Mutating an antibody Fv against a DUF433 domain-containing protein

The target is a DUF433 domain-containing protein from an unclassified Scytonema.

Target sequence (residues written without a prefix): MKKIIKVTSQGISLDQFIIWAVAEKIGILNQPVDDPAFLGITYRSGASGMRVPVLQGTGLRVQTVVIANQQWGLSVPQIADEYNLSENQVHEALAFYVAHSQEIDRAIAAEQAFESHHV

Starting Fv (H: for heavy chain, L: for light, each numbered sequentially): VH: EVQLVQSGAEVKKPGDSLKISCKGSGYNFRRGWIGWVRQKPGKGLEWMGIILVGFDITRYSPSSLGQVSISVDKSISTAYLQWSSLKASDTAMYYCARIPAEPGEDSDPDAYDYWGQGTLVTVSS VL: QSVLTQPPSVSAAPGQKVTISCSGSNSNFGFNEVSWYQQLPETAPKLLIYENNYRPSGIPDRFSGSKSGTSATLGITGLQTGDEADYYCGTIHESSLRTVFGTGTKVTVL

The two are predicted to dock like this:
């Protein structure tokens, strides 16, 4: 929203009401939807009730593949063998991560924040 | 059918070494995780550690780190929990349990779906 | 050390409903998926619920799970004497592979 606010003569801004209604609607529409660039990735309901990206035809989350690759140090063939996936499925999950890294990184970090509060 | 079969009960003294086992069958043992959970008499479940079987990647609870060793022999589908020097406070029931790797159609269970029968370890002077 | 708090005990007559709460110590628990385990007397734990509300094959639908905010709940309807057991919630943190179990709840059938 670049600039839309103005004040009406009635003391209640029509633009302010519209901005409020649009902001509320944006919050409702802010649920993730399938990315047409990644036909093998879709969303399901996750732990928080938020939609999480998974490999289509499976329940395996994209973040699981990312953690295995980045934190456990497993290669694409190793992840494919571990989870009974094709290498193409693993490649697509990692490519989806590159395109959606903020979403995935926030989900991973949120899990870690719970653990760290009990030191 | 998936089974985890543990070694028999042990009666030991403080300072003894011990290695208990957990043999998996009915699934691809080289995939997924084996965790170890202890239950002291009259107490709840306490996670001790876990191993990613195919790659020998281990993690330990803070209380177990440096106190026990988790290992696997993939050739006989067997996981181990090992002490070099037992203490009386190690008296407990010890369970192994698996976390599967293969995803379902609608979900990927991130939970211990099959458990061994338990190994009772008694350490008394 | 992370702790999941459960009531120490609950009880009800046969046929009634019980609920068991599982509470994390902070709001980030809302980002962890919860599993539930039944431990019958002198037996190993058994998985009842995973991913907050999914039942493994062979678990009757009178066992249900839900999660909201910092709290998860196991519901048992149509309570039977065979349900008398200890019940544990648990979480597995993917990055650290760490598991946290709840304090446990003893269900008594009156």
């Amino acid at each position: 929203m670049k600039k839309i606010i103005k004040v009406t003569s009635q003391g209640i801004s029509l633009d302010q009401f519209i901005i409020w209604a649009v902001a509320e609607k944006i919050g409702i529409l802010n649920q993730p939807v399938d990315d047409p660039a990644f036909l093998g990735i879709t969303y399901r309901s996750g732990a928080s009730g938020m939609r999480v990206p998974v490999l289509q035809g499976t329940g395996l989350r994209v973040q699981t593949v990312v953690i295995a690759n980045q934190q456990w140090g497993l290669s694409v063939p190793q992840i494919a063998d571990e989870y009974n996936l094709s290498e193409n499925q693993v490649h697509e999950a990692l490519a989806f991560y590159v395109a959606h890294s903020q979403e995935i990184d926030r989900a991973i970090a949120a899990e870690q924040a719970f653990e760290s509060h009990h030191v | 059918e998936v089974q985890l079969v543990q070694s028999g009960a042990e009666v030991k003294k403080p300072g003894d070494s011990l290695k208990i086992s957990c043999k998996g069958s009915g699934y691809n043992f080289r995939r997924g995780w084996i965790g170890w959970v202890r239950q002291k008499p009259g107490k709840g479940l306490e996670w001790m550690g876990i191993i990613l079987v195919g790659f020998d990647i281990t993690r330990y609870s803070p209380s177990s780190l440096g106190q026990v060793s988790i290992s696997v022999d993939k050739s006989i589908s067997t996981a181990y929990l090992q002490w070099s020097s037992l203490k009386a406070s190690d008296t407990a029931m010890y369970y192994c349990a698996r976390i599967p790797a293969e995803p379902g159609e609608d979900s990927d269970p991130d939970a211990y779906d099959y458990w061994g029968q338990g190994t009772l370890v008694t350490v008394s002077s | 050390q992370s702790v999941l708090t459960q009531p120490p005990s609950v009880s009800a007559a046969p046929g009634q409903k019980v609920t068991i709460s599982c509470s994390g110590s902070n709001s980030n628990f809302g980002f962890n998926e919860v599993s539930w385990y039944q431990q019958l007397p002198e037996t190993a734990p058994k998985l009842l619920i995973y991913e907050n509300n999914y039942r493994p094959s062979g678990i009757p639908d009178r066992f249900s799970g839900s999660k909201s905010g910092t709290s998860a709940t196991l519901g048992i309807t149509g309570l039977q004497t065979g349900d008398e057991a200890d019940y544990y919630c648990g979480t597995i943190h993917e990055s650290s592979l760490r598991t946290v179990f709840g304090t446990g709840t003893k269900v008594t059938v009156l």

All structures and outcomes here are computed predictions, and none has been checked by experiment.

1. Problem: L:Asn26, in CDR-L1, rests against the target's Phe114 and His117. Does L:N26G bring stronger predicted binding than the starting sequence, our initial working design? Solution: No, predicted binding weakens. The candidate cannot be placed reliably on the target, so its contacts are unknown. Glycine removes the side chain and may also loosen the loop.

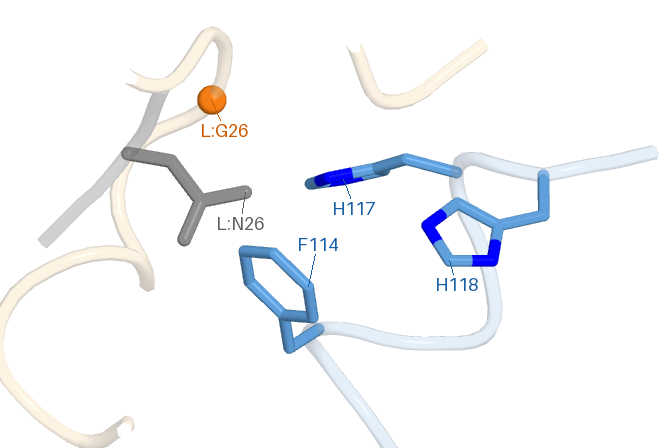
L:N26G near Phe114, His117 and His118, with the old side chain gray, the new residue orange and target residues blue. Throughout, dashed lines are the polar contacts of just the one model drawn; a bond that most other predictions lack is treated as absent in the text.

2. Problem: H:Ile57, in CDR-H2, lies against the target's Trp72. Does H:I57L improve predicted binding, or is it a liability? Solution: It is a severe predicted liability. No dependable bound structure emerges. Leucine is similarly hydrophobic but branches farther from the backbone, which suggests that shape matters beside Trp72.

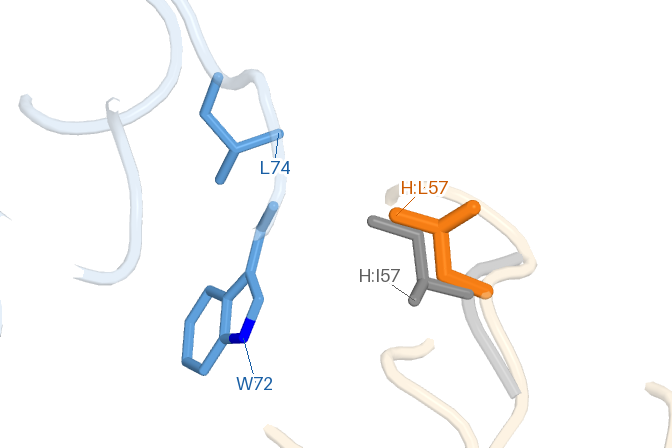
H:I57L overlaid on the earlier pose, beside target Trp72 and Leu74.

3. Problem: H:Arg31, in CDR-H1, forms a salt bridge with Asp81, hydrogen-bonds to its backbone and touches Glu82 and Asn84. Does the H:R31Y candidate show enhanced predicted affinity over the working design? Solution: No, it is greatly diminished. The pose is uncertain, but a neutral tyrosine probably cannot replace a positive charge at this acidic patch.

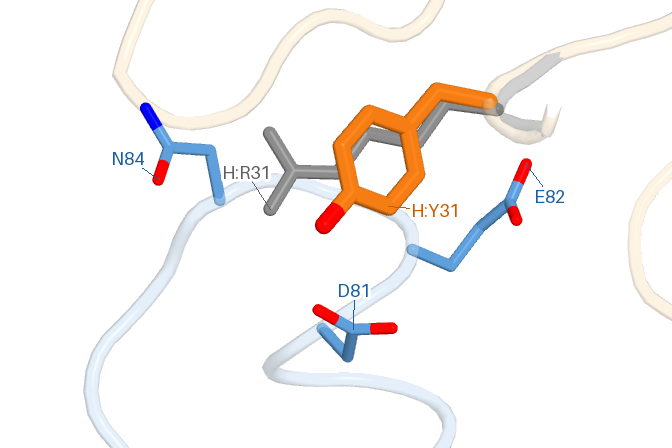
H:R31Y overlaid on the earlier pose, with target Asp81, Glu82 and Asn84.

4. Problem: L:Asn28, in CDR-L1, meets Ala113 and Phe114. Can I order L:N28L without expecting to lose binding? Solution: No, binding is predicted to drop sharply. There is no trustworthy pose to explain why. Leucine might seem suited to these nonpolar neighbours, but asparagine's amide may help shape the loop.

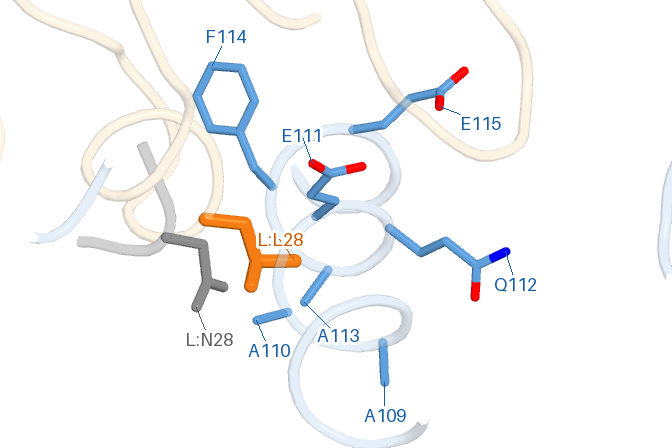
L:N28L overlaid on the earlier pose, along target Ala109 to Glu115.

5. Problem: H:Glu102, in CDR-H3, grazes Asn84, while L:Glu51, in CDR-L2, forms a salt bridge with Arg44. Do H:E102V and L:E51D together bring stronger predicted binding? Solution: No, predicted binding weakens greatly. The bound arrangement is unresolved. Valine could distort CDR-H3, or the shorter aspartate could sit poorly, and the two effects cannot be separated.

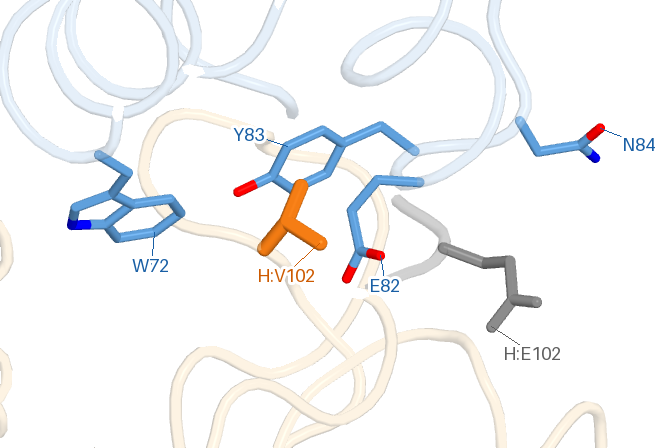
H:E102V overlaid on the earlier pose, near target Glu82, Tyr83 and Asn84.

6. Problem: L:Phe31, in CDR-L1, leans on Ala110, and H:Glu102 still brushes Asn84. Does pairing H:E102A with L:F31P improve modelled binding, or is it a liability? Solution: The pair is a major predicted liability, with no reliable pose. Proline removes an aromatic ring and constrains the backbone, a plausible cause, although losing the glutamate may also contribute.

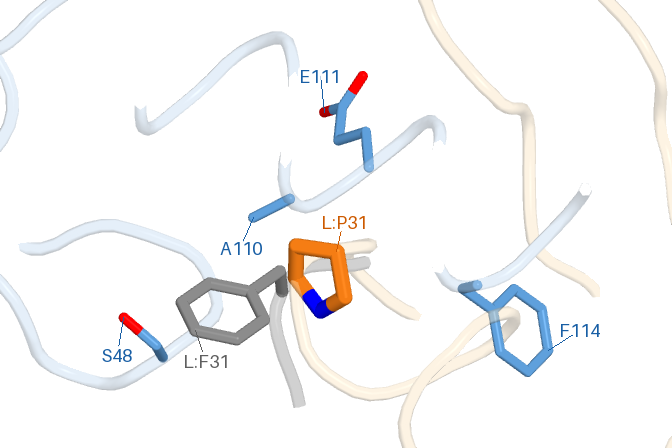
L:F31P overlaid on the earlier pose, near target Ser48, Ala110 and Phe114.

7. Problem: L:Glu33, in CDR-L1, touches Ala47 in a target loop. Does the L:E33M candidate show enhanced predicted affinity? Solution: No, it is diminished. Its contacts cannot be assigned with confidence. Perhaps flexible methionine gives up the charge without supplying a well-fitting surface in return.

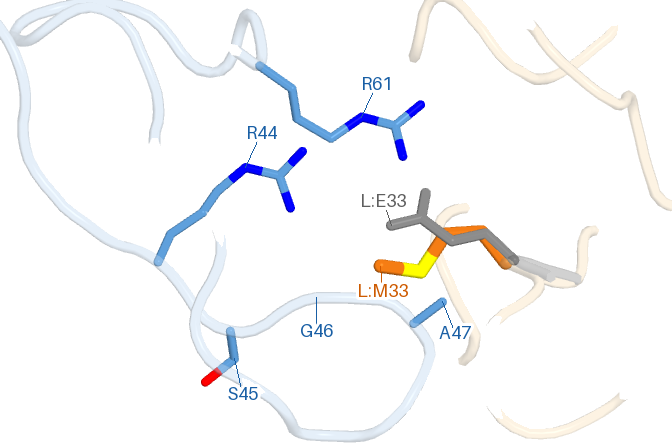
L:E33M overlaid on the earlier pose, beside target Arg44 to Ala47 and Arg61.

8. Problem: L:Glu51 still pairs with Arg44. Can I order L:E51G without expecting to lose binding? Solution: Yes, predicted binding holds about steady, and the working design stays unchanged. L:Gly51 makes no lasting target contact, but H:Asp108 takes up a salt bridge with Arg44 and hydrogen-bonds to the Arg61 backbone. H:Glu105 also gains a backbone hydrogen bond with Gly59. These gains may offset the loss.

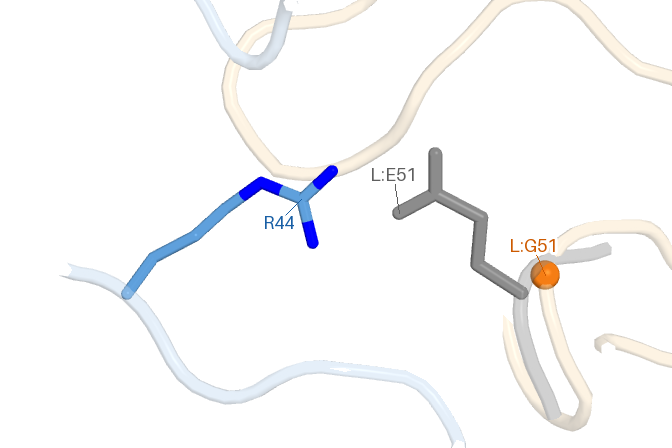
L:E51G and target Arg44.

9. Problem: L:Glu33 remains against Ala47. Does L:E33F bring stronger predicted binding than the working design? Solution: Yes, much stronger binding is predicted, and this becomes the working design. The ring lies against Gly46, Ala47 and Arg61. Backbone hydrogen bonds form between L:Gly30 and Ser48 and between H:Glu105 and Gly59, and L:Phe31 reaches Ser48. Since methionine fares poorly here, the benefit probably comes from a flat, rigid ring more than from hydrophobicity alone.

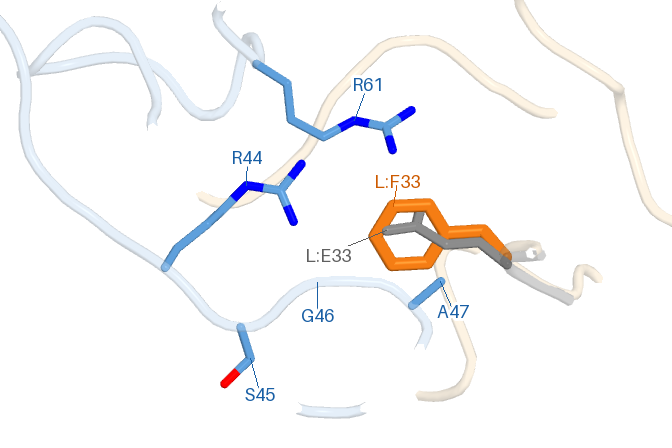
L:E33F with target Arg44 to Ala47 and Arg61.

10. Problem: L:Phe33 now covers Gly46, Ala47 and Arg61. Does L:F33Y improve predicted binding, or is it a liability? Solution: Neither; the prediction is about neutral, so phenylalanine stays. Tyrosine keeps the ring contacts and adds a hydrogen bond to Arg44, while H:Glu102 settles against Asn84. The new bond may only repay the cost of taking the hydroxyl out of water.

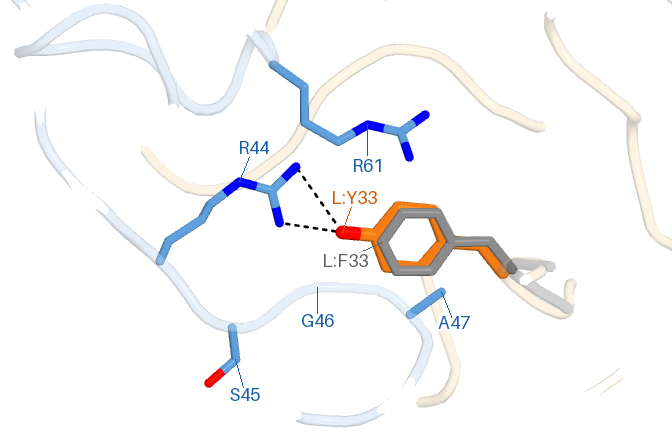
L:F33Y with target Arg44, Gly46, Ala47 and Arg61.

11. Problem: L:Ser95, in CDR-L3, touches Ile67 and Gln112 and hydrogen-bonds to the latter. Does the L:S95E candidate show enhanced predicted affinity? Solution: No, it is sharply diminished, and the pose is unreliable. A longer, negative side chain may be crowded here or repelled by the target's nearby Glu111 and Glu115.

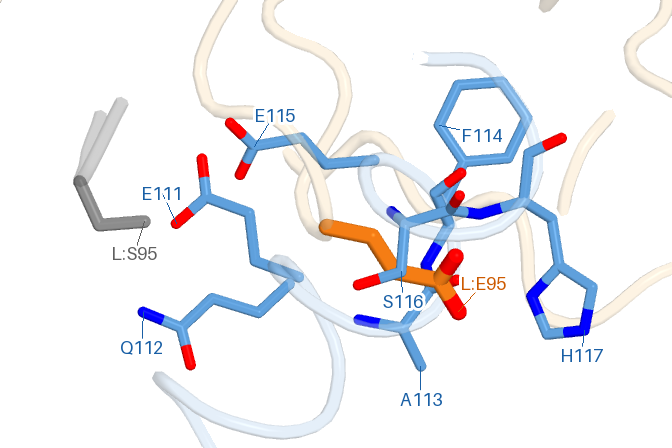
L:S95E overlaid on the earlier pose, along target Glu111 to His117.

12. Problem: H:Asp108, in CDR-H3, touches Leu60, forms a salt bridge with Arg61 and hydrogen-bonds to Thr64. L:His93, in CDR-L3, lies against Phe114 and Glu115. Can I order H:D108F with L:H93D without expecting to lose binding? Solution: No, a steep drop is predicted, with no well-defined complex. Aspartate beside Glu115 could be repelled, and phenylalanine could be too bulky, but neither mutation is tested alone.

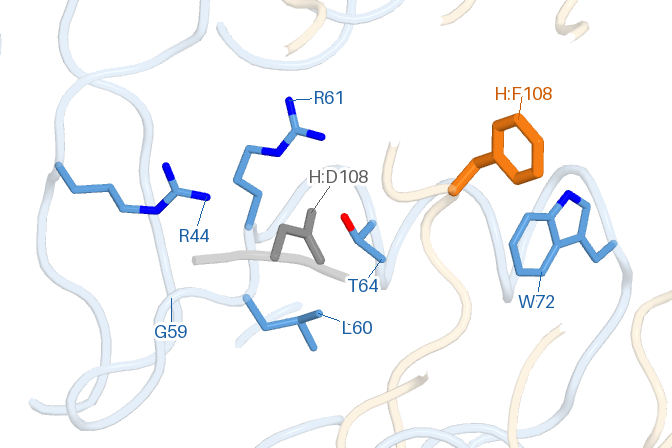
H:D108F overlaid on the earlier pose, near target Leu60, Arg61 and Thr64.

13. Problem: H:Phe55, in CDR-H2, sits against Leu74 and Gln78. Does H:F55Y bring stronger predicted binding? Solution: Yes, predicted binding strengthens, and the mutation joins the working design. Tyrosine keeps those contacts and adds a hydrogen bond to the Gln78 backbone, the likely source of the gain. Elsewhere, L:Ser95 trades its Ile67 contact for a hydrogen bond to Gln71, and H:Arg31 leaves Glu82.

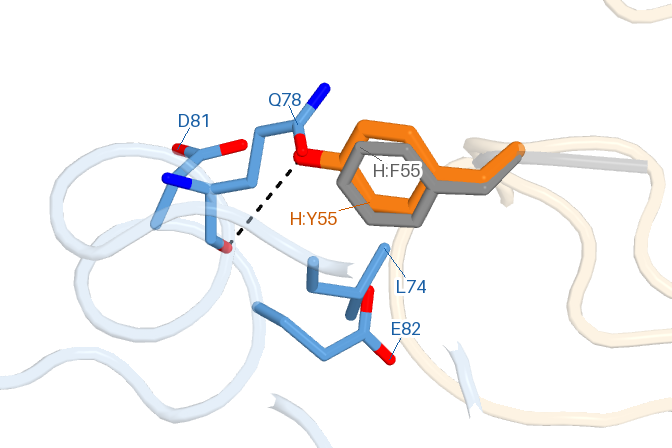
H:F55Y near target Leu74 and Gln78, with the old binder overlaid on the new pose.

14. Problem: H:Asp108 touches Leu60, pairs with Arg61 and hydrogen-bonds to Thr64 and the Arg61 backbone. Its CDR-H3 neighbour H:Asp110 currently has no persistent target contact. Does combining H:D108H with H:D110L improve predicted binding, or is it a liability? Solution: It improves predicted binding, and both mutations are kept. H:His108 retains only the Leu60 contact, and H:Leu110 finds no steady partner. H:Glu102 gains contact with Asn84, while L:Ser96 loses its hydrogen bond to Glu115. These contacts do not explain the gain, and neither mutation can be credited alone.

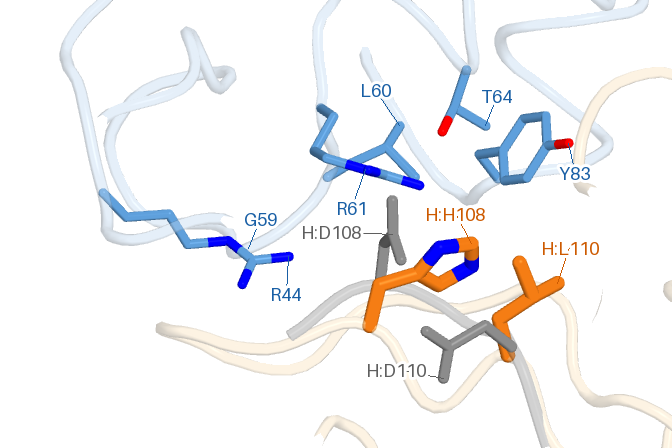
H:D108H and H:D110L with target Arg44, Leu60, Arg61 and Thr64.

15. Problem: L:Asn32, in CDR-L1, only skims Ala47, Glu111 and Phe114. L:Glu94, in CDR-L3, forms a salt bridge with Arg61, hydrogen-bonds to Thr64, touches Ile67 and lies near the like-charged Glu111. Does the candidate with L:N32F and L:E94D show enhanced predicted affinity? Solution: No, it is greatly diminished, so neither mutation is kept. L:Phe32 presses against Glu111, while L:Asp94 preserves the glutamate's contacts and adds hydrogen bonds to Gln63 and Glu111. Contacts appear elsewhere with Trp72, Tyr83 and Ala47, but H:Trp33 leaves Trp72, L:Phe31 leaves Ser48 and H:Tyr55 loses its bond to Gln78. Changes across both chains suggest an unfavorable shift of the whole binder, which either mutation could cause.

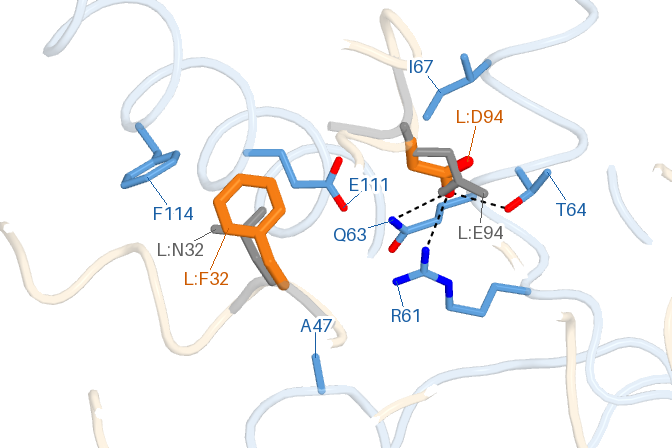
L:N32F and L:E94D with target Ala47, Arg61, Thr64 and Glu111.

The best design is candidate 14, which carries L:E33F, H:F55Y, H:D108H and H:D110L. It is predicted to bind far better than the start, with a confidently modelled interface.

Final sequence: VH: EVQLVQSGAEVKKPGDSLKISCKGSGYNFRRGWIGWVRQKPGKGLEWMGIILVGYDITRYSPSSLGQVSISVDKSISTAYLQWSSLKASDTAMYYCARIPAEPGEDSHPLAYDYWGQGTLVTVSS VL: QSVLTQPPSVSAAPGQKVTISCSGSNSNFGFNFVSWYQQLPETAPKLLIYENNYRPSGIPDRFSGSKSGTSATLGITGLQTGDEADYYCGTIHESSLRTVFGTGTKVTVL

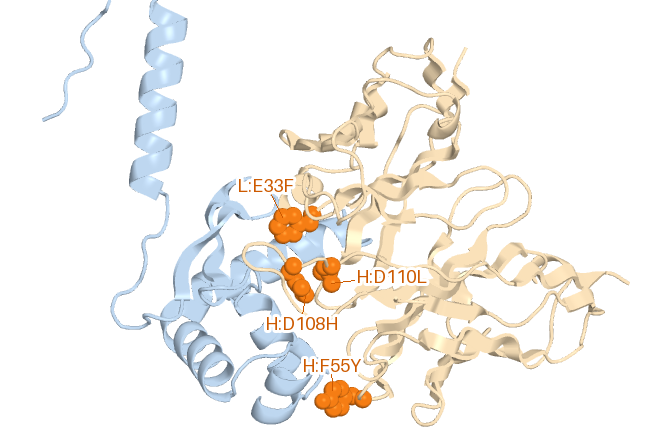
The whole final complex, with the target pale blue, the binder pale orange and side chains that differ from the start as orange spheres.

The predictions favor an aromatic ring at L:33 against Gly46, Ala47 and Arg61, where phenylalanine and tyrosine serve about equally. At H:55 they favor tyrosine, which combines packing with a hydrogen bond to the Gln78 backbone. In CDR-H3 they prefer H:His108 and H:Leu110, as a pair, to the original aspartates.

They also favor keeping the positive H:Arg31 at Asp81, the beta-branched H:Ile57 at Trp72, L:Asn26 and L:Asn28 beside Phe114, and the small, polar L:Ser95. The salt bridge from L:Glu51 appears dispensable, at least in the starting design.

The single changes to avoid are glycine at L:26, leucine at L:28 or H:57, tyrosine at H:31, methionine at L:33 and glutamate at L:95. Mutations at H:102, L:31, L:32, L:93 and L:94 are tested only in pairs, so the case for keeping those residues is less certain. Overall, the predictions favor rings that fit the target's surface while leaving the surrounding packing largely intact.